# Swapping nanobody residues against a Streptomyces Tyr recombinase domain-containing protein

The target was a Tyr recombinase domain-containing protein from Streptomyces, possibly just one domain of it.

Target sequence: MLTHTPTPLVTGARSRARDAGRAAALLVWIASRPRTGHRLTAFFATLYYAGLRPEEAVALRVEDAVLPSTGWGELRVHTAAPEVGKQWTDDGEVHETRDLKGRASGDTRTVPAHPALASILHTLVAQDQLTAGDLFFPGEKGGLLAGSVYRRAWDKARTAVLTEREYSSPVGKRVYDLRHTCLTTWLNHGIPPAQVAEWAGNSVPVLLSTYARCITGQTVELQQRIEGPQKLPDAPLVPGPRGSLSPPLPRAPGRAR

Starting nanobody, numbered sequentially along the chain: EVQLVESGGGVVQPGGSLRLSCAASGFTFSFFGMSWVRQAPGKGPEWVSWIFLSSSDIFYADSVKGRFTISRDNSKNTLYLQMNSLRPEDTALYYCATDFPFFGVLYSSSQGTLVTVSS

Backbone model:
């Protein structure tokens, strides 16, 4: 007689796999919420796969996206003008206050949309019957999704999914941690800091000061890449285990990275 | 509530075939990559196969290539594993799991379905 004890599966480095595994569980729980679960899941997936700030993601409109039926897409992200002071976000991170009125700000940046995000957003457009001028993630009354709404949804997911010990951990505690996870992942996969800064909407000095540990830990890999000539890409380099449409080949389920 | 329910396991002779199903409910199935994972007696979990959100990309462990076929039907919220040319070493508890392909991390909350291949 065979017995079975359910066990969570982990395929990556312990600390990295633990953070990613919790993100997947949290997003599955959020996707189960009535009425708005699919929309909120796509919102958090945007932070996770494209590294947007929450205030940028809530302002994203369908016309801002190039979503092919397969492969990498693009997001045109509108940024606010720099402001005089800084404010704490509702998630406790210090960042610059931005003008979220949309197109009048004038500044934009192009961010690659991972094939999984492009598929999710493509499906969302069809499910919610969105048109070019619509927000991807409207609040229930049709306006911008409120910070209190997505923060509360995230905290409820953490409460429902995490053990008491995990809930007390700082990892994944804040909505902004999804963006931190994305940017850290890009740096750890060897994307050049200048490119990461451009996609993230950070100045290079800000990126370096915030993520110095990730950058300095990659010195040997960076030296090896500099020794060979690099071609300038015709399009932005995008993160991925193989730099392709495909998910991590054998490594997604395996122990090796 | 989120549910992943496997079925289709059983006892089969070497060289036989089985088709496993994983019925998903309570969440937006089409937003997640899906995997089959197995755990043989006395061994740790082993990844078997993976399929992308849209079925455009599929991968298999070397031990099952050419014998197993993964598929999904997002309109029915169901994941499948067609297992052909079964061998005694395929004996295991089989589970389905969700993932986010970028990090290669699998999540499962299911009980699994037992496959036994014996003479």
């Amino acid at each position: 007689m065979l017995t079975h004890t359910p066990t969570p599966l982990v395929t990556g480095a312990r600390s990295r796999a633990r953070d990613a595994g919790r993100a997947a569980a949290l997003l599955v729980w959020i996707a189960s919420r009535p009425r708005t679960g699919h929309r909120l899941t796509a919102f958090f997936a945007t932070l996770y796969y494209a590294g947007l700030r929450p205030e940028e993601a809530v302002a994203l409109r369908v016309e801002d996206a190039v979503l092919p039926s397969t492969g990498w897409g693009e997001l045109r992200v509108h940024t606010a003008a720099p402001e005089v002071g800084k404010q704490w976000t509702d998630d406790g991170e210090v960042h610059e206050t931005r003008d979220l009125k949309g197109r009048a700000s004038g500044d934009t940046r192009t961010v690659p949309a991972h094939p999984a995000l492009a598929s999710i957003l493509h499906t969302l457009v069809a499910q919610d019957q969105l048109t070019a001028g619509d927000l991807f993630f409207p609040g229930e009354k049709g306006g911008l999704l409120a910070g209190s709404v997505y923060r509360r949804a995230w905290d409820k997911a953490r409460t429902a999914v995490l053990t008491e010990r995990e809930y007390s951990s700082p990892v994944g505690k804040r909505v902004y941690d999804l963006r931190h996870t994305c940017l850290t992942t890009w740096l750890n996969h060897g994307i050049p800091p200048a490119q990461v800064a451009e996609w993230a909407g950070n100045s290079v000095p800000v990126l370096l000061s915030t993520y110095a540990r990730c950058i300095t830990g990659q010195t040997v890999e960076l030296q090896q890449r500099i020794e060979g000539p690099q071609k300038l890409p015709d399009a932005p380099l995008v993160p991925g285990p193989r730099g392709s449409l495909s998910p991590p080949l054998p490594r997604a389920p395996g122990r090796a990275r | 509530e989120v549910q992943l329910v496997e079925s289709g396991g059983g006892v089969v002779q070497p060289g036989g075939s089985l088709r496993l199903s994983c019925a998903a409910s309570g969440f937006t199935f089409s937003f997640f990559g899906m995997s089959w994972v197995r755990q043989a007696p006395g061994k740790g979990p082993e990844w078997v196969s993976w399929i992308f959100l849209s079925s455009s990309d599929i991968f298999y462990a070397d031990s099952v290539k050419g014998r197993f076929t993964i598929s999904r039907d997002n309109s029915k919220n169901t994941l499948y594993l067609q297992m052909n040319s079964l061998r005694p070493e395929d004996t295991a508890l089989y589970y389905c799991a969700t993932d986010f392909p970028f990090f290669g991390v699998l999540y499962s909350s299911s009980q699994g379905t037992l496959v036994t291949v014996s003479s």

All structures and effects on binding here were computed, and none has been tested in the lab.

## P101G

The first swap put glycine in place of P101, a proline in the binder's CDR3 loop that only grazed the target's Y49. Predicted affinity was far lower, and the starting design was kept.

The variant could not be placed reliably on the target. Proline restricts the backbone while glycine frees it, so the swap may have loosened a loop whose shape mattered.

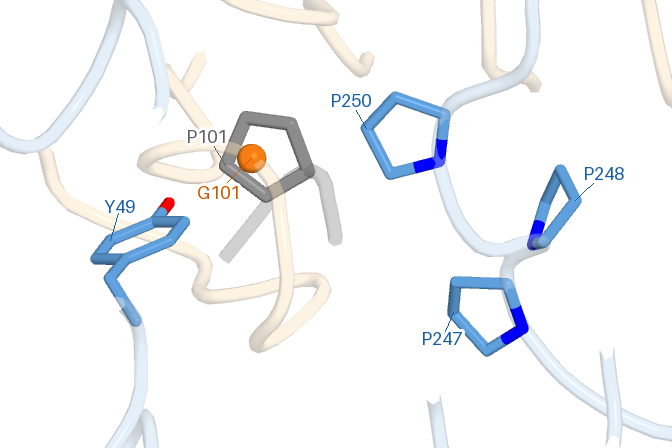
P101G near target Y49 and P248, with the old side chain in gray, the new residue in orange and the target's residues in blue. The close-ups each come from a single predicted structure, whose polar contacts are dashed; only those that persist from model to model count as bonds in the text.

## G104N

Further along CDR3, G104 had no consistent partner on the target and was changed to asparagine. The design was about level by the score, so the swap was not adopted.

The binder shifted, and N104 rested against the target's L237. An extra contact evidently did not guarantee a gain.

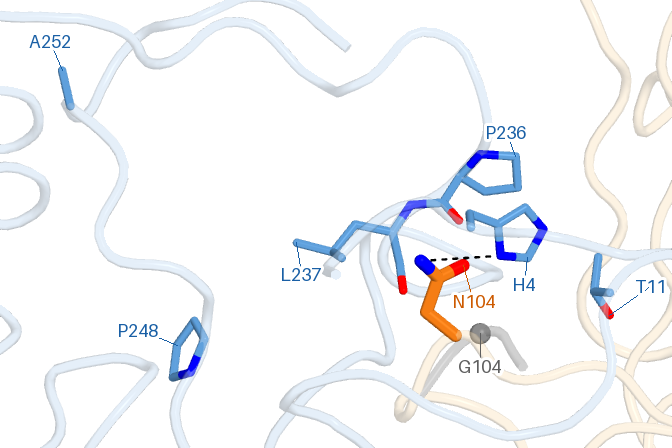
G104N, with target residues including P236, L237 and P248.

## V105L

The neighboring binder residue, V105, also lacked a steady contact and was lengthened to leucine. Predicted affinity hardly moved, and valine stayed.

Although the pose changed, L105 found no lasting partner either, which may be why the extra carbon made little difference.

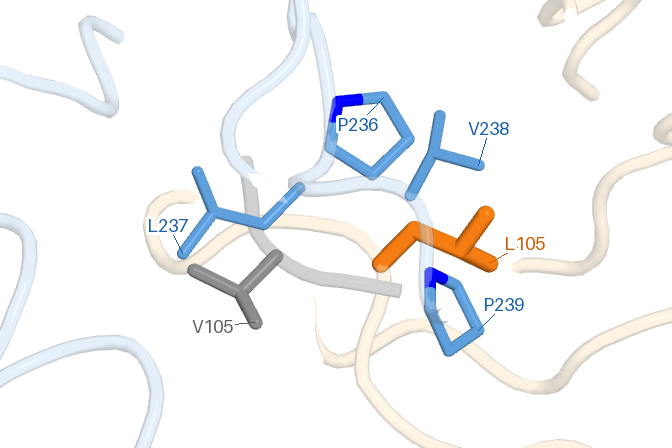
V105L near target P236, L237, V238 and P239, with the old binder laid onto the new pose.

## F100G

This swap removed the side chain of F100 in CDR3, which sat against the target's A24, L27, Y48 and Y49. The modelled interface deteriorated sharply, and the swap was discarded.

No dependable binding pose emerged. Glycine probably left that largely hydrophobic patch of the target's helices uncovered, and may have made the loop floppier too.

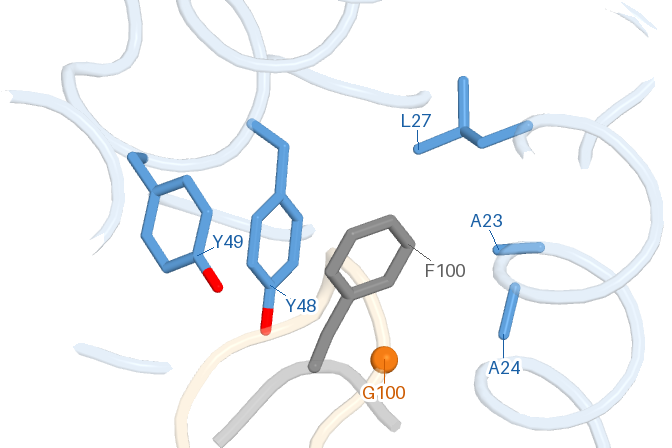
F100G among target A23, A24, L27, Y48 and Y49.

## W50V

The binder's W50, at the start of CDR2, made no regular contact with the target and was replaced by valine. The result was far inferior to the starting design by the score.

Its placement on the target was uncertain, and direct contacts did not explain the loss. The large tryptophan ring may have supported the binding loops from within the nanobody.

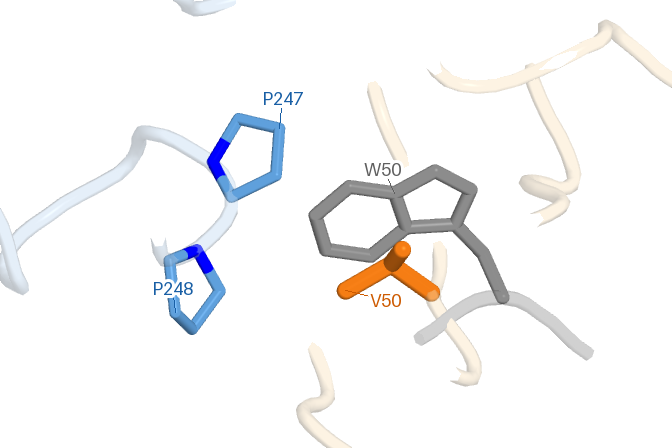
W50V, shown with target P247 and P248.

## W50L

The same tryptophan, with no steady target partner, was next exchanged for leucine, one carbon larger than valine. Predicted affinity was again much lower, so W50 remained.

This variant also had no trustworthy pose. The two swaps together suggested that hydrophobicity alone was insufficient here, and that the ring's bulk or flat shape mattered.

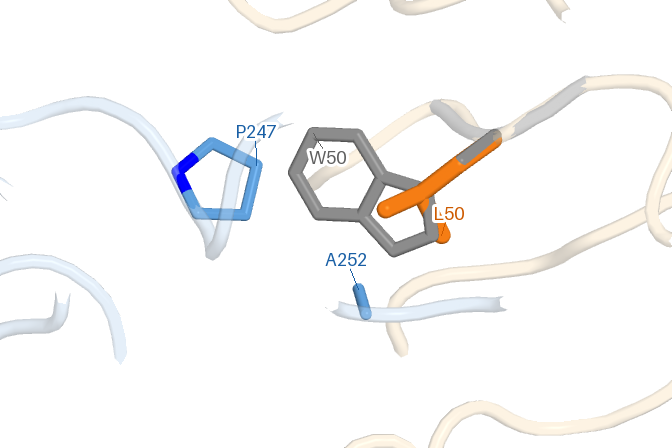
W50L near target P247 and A252, with the variant laid onto the earlier design's pose.

## S54N

In CDR2, S54 had no persistent contact with the target and became asparagine. The modelled interface improved, making this the best design so far, and S54N was carried forward.

With the binder repositioned, N54 formed a hydrogen bond to the backbone of S69 in a target loop. Asparagine's amide reaches further than serine's hydroxyl, which plausibly let it bridge the gap.

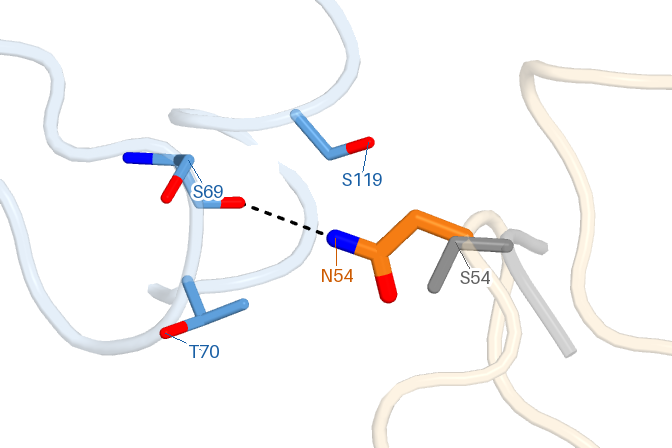
S54N beside target S69, T70 and S119.

## P101G on top of S54N

The binder's P101 now lay against the target's A116 and hydrogen-bonded through its own backbone to the target's Y49. Swapping it for glycine gave a design far inferior by the score, and proline was retained.

The variant had no clear position on the target. Glycine can make the same backbone bond in principle, so proline's contribution was likely its rigidity, its packing or both.

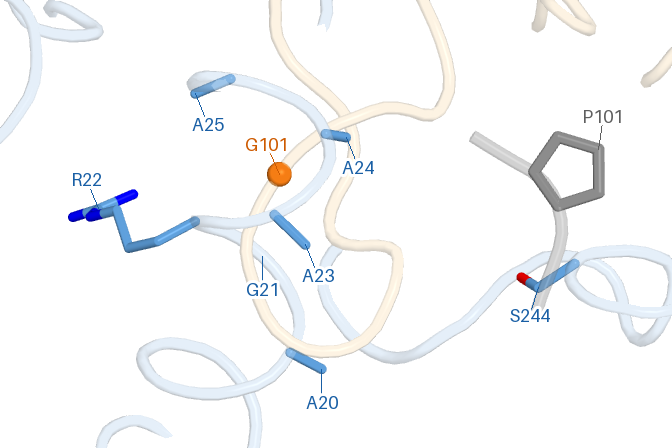
P101G laid onto the earlier design's pose, with target A20 through A25 and S244.

## L53V

L53 in CDR2, which nestled against the target's A116 and I120, was shortened to valine. Predicted affinity fell far below that of the best design so far, and the swap was dropped.

No convincing complex was found. Valine is also hydrophobic, but it branches closer to the backbone and may have fallen short of this target helix or strained the loop.

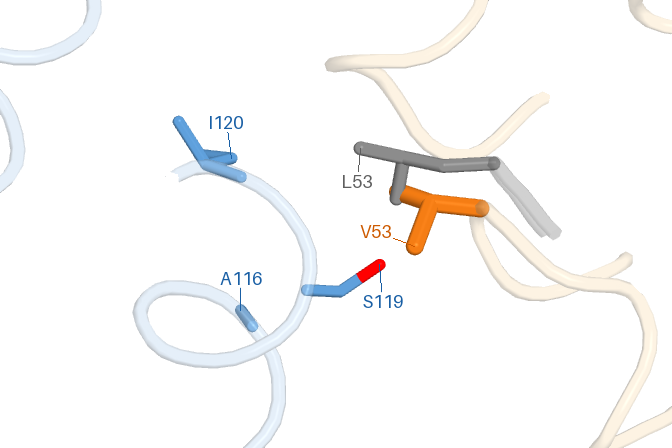
L53V next to target A116, S119 and I120.

## Y107S

At the far end of CDR3, Y107 only brushed the target's T5 and A25. When it became serine, the modelled interface deteriorated severely, so tyrosine was kept.

The binding pose was no longer well defined. Such light contacts hardly accounted for the loss, and the ring may also have helped to hold CDR3 in shape.

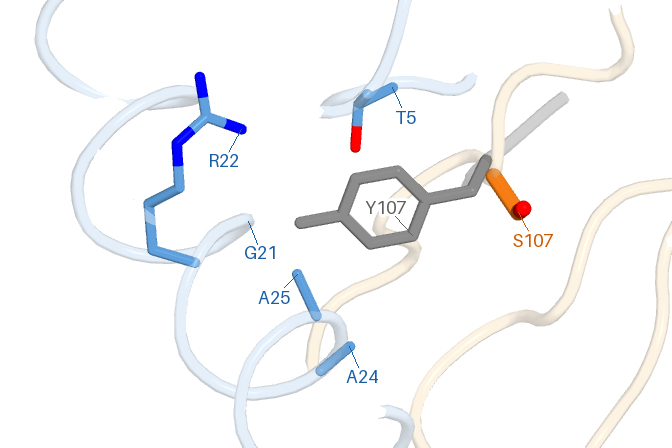
Y107S laid onto the earlier design's pose, with target residues including T5, A24 and A25.

## G104N on top of S54N

The binder's G104, still without a regular target contact, was changed to asparagine in the design carrying S54N. Predicted affinity was higher, and S54N/G104N became the best design so far.

N104 itself only skimmed the target's P236, but the pose moved, bringing binder T28 against target H38 and binder T98 against target V28. The benefit may therefore have been indirect. The same swap had been neutral in the starting design, so its value seemed to depend on S54N.

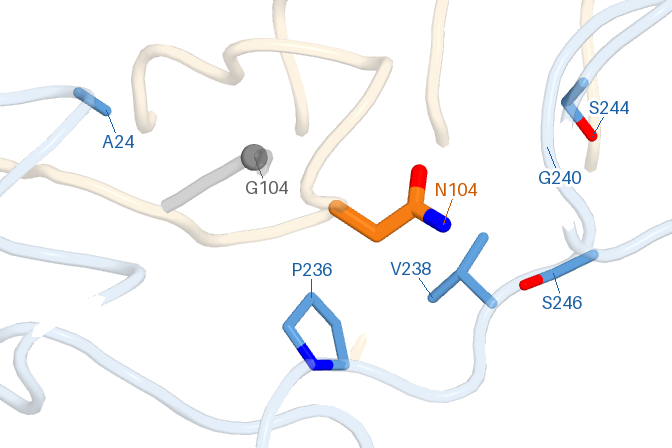
G104N, with target residues including P236, V238 and G240.

## F102L

Leucine replaced F102, a CDR3 residue in contact with the target's Y49, H114 and T185. This design was inferior by the score, and phenylalanine stayed.

In an altered pose, L102 kept target Y49 and H114 but traded T185 for Y48. Binder F103 left target T181 and picked up A23 and A24, while binder T98 lost target V28. The aromatic ring probably helped to hold the loop against the target helix bearing T181 and T185.

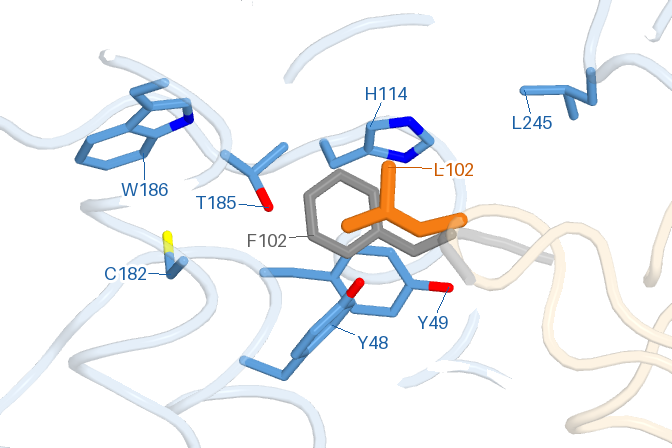
F102L among target residues including Y48, Y49, H114 and T185.

## F52W

In CDR2, F52 leaned on the target's P115 and A116 and was enlarged to tryptophan. Predicted affinity dropped steeply, leaving the best design so far unchanged.

The variant could not be positioned with confidence. Tryptophan preserved the aromatic character, so its larger double ring may simply have been too bulky for the site.

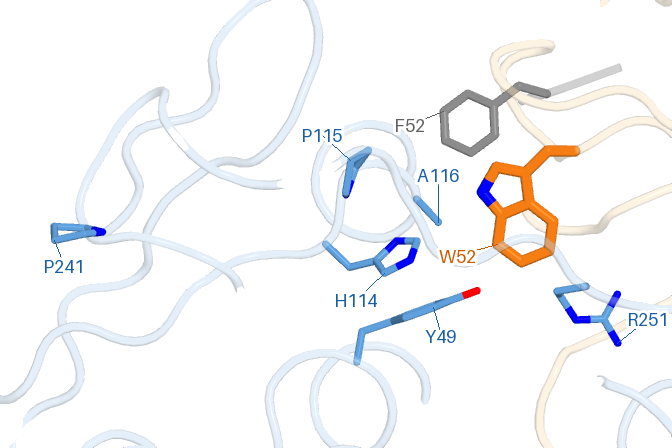
F52W near target residues including H114, P115 and A116.

## F100L

By now the binder's F100 touched the target's A24, L27, A45, Y48 and Y49. With leucine in its place, the modelled interface improved, and S54N/F100L/G104N became the best design so far.

The binder resettled with L100 against the target's A23, A24 and L27, a narrower patch than before. Given the heavy loss with glycine, this position seemed to need a substantial hydrophobic side chain, though not a ring. Leucine may have fitted those aliphatic helix residues more comfortably.

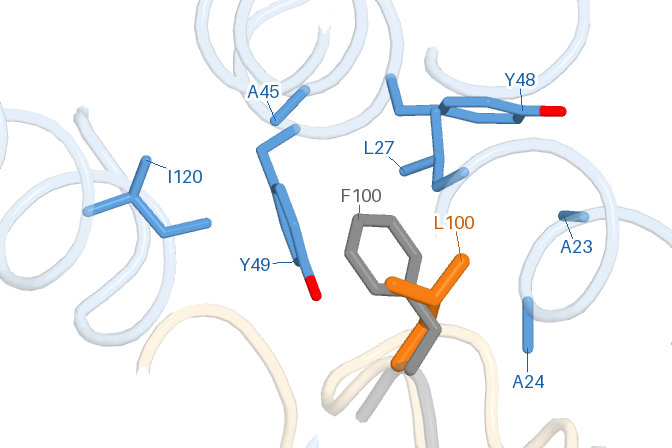
F100L among target residues including A23, A24, L27, Y48 and Y49.

## S55G

S55, a CDR2 residue with no stable target contact, was reduced to glycine. The design was roughly tied by the score with the best design so far, and the swap was not taken up.

G55 found no partner either, although a change in pose brought the binder's framework residue P45 against the target's L9. The serine side chain appeared to contribute little.

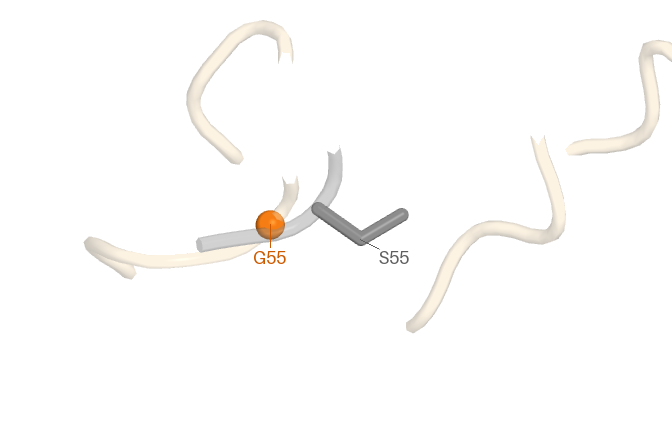
S55G, with no target residue close enough to be drawn.

## P101G on top of S54N/F100L/G104N

Glycine was substituted for the binder's P101, which still touched target A116 and made its backbone hydrogen bond to target Y49. Predicted affinity was far lower, and proline stayed.

Again there was no reliable pose. The same result in three backgrounds supported the idea that proline held CDR3 in a useful shape.

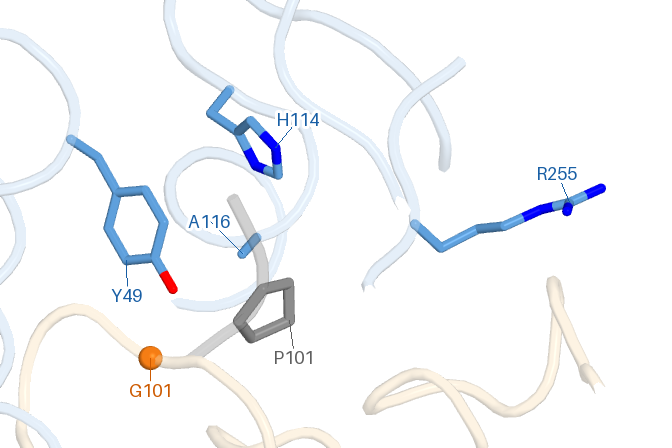
P101G laid onto the earlier design's pose, with target Y49, H114, A116 and R255.

## S54N/F100L/G104N and what the predictions favor

The best design overall carried S54N/F100L/G104N. It was far superior to the start by the score, although confidence in its modelled interface was only moderate.

Final sequence: EVQLVESGGGVVQPGGSLRLSCAASGFTFSFFGMSWVRQAPGKGPEWVSWIFLNSSDIFYADSVKGRFTISRDNSKNTLYLQMNSLRPEDTALYYCATDLPFFNVLYSSSQGTLVTVSS

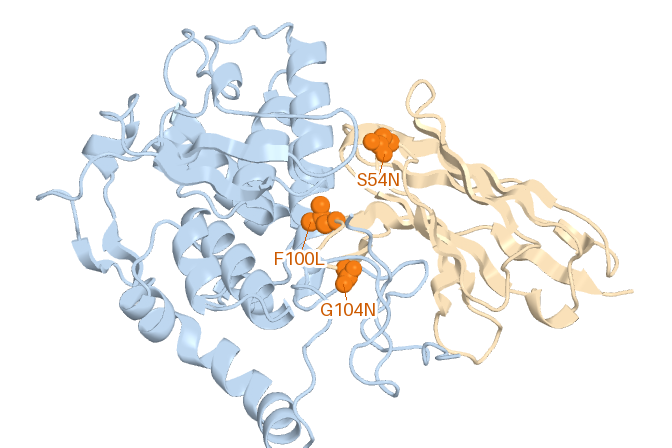
The whole final complex, with the target in pale blue, the binder in pale orange and the side chains that differ from the start as orange spheres.

The predictions favor a largely hydrophobic binding surface built around a firm CDR3. They prefer leucine at binder position 100 against target A23, A24 and L27, and proline at 101 beside target Y49 and A116. Phenylalanine is preferred over leucine at 102, where it finally met target Y49, H114, T185, W186 and H189. In CDR2, they favor F52 and L53 over the target's P115, A116 and I120.

Other binder rings extended this surface but were never swapped. F27 and F32 covered target V28 and A31, F31 reached target H38, T41, I120 and T123, and F103 lay against target Y48, Y49, T181 and T185.

Toward the target's loops, the predictions favor asparagine at binder positions 54 and 104, the latter helping only once N54 was present. In the final model, these hydrogen-bonded to the backbones of target S69 and G254, respectively, while binder D57 formed a salt bridge with target R255.

The predictions argue against glycine at binder positions 100 and 101, valine at 53 and tryptophan at 52. They also disfavor shrinking the binder's W50 or Y107, both of which mattered even when they had little or no contact with the target.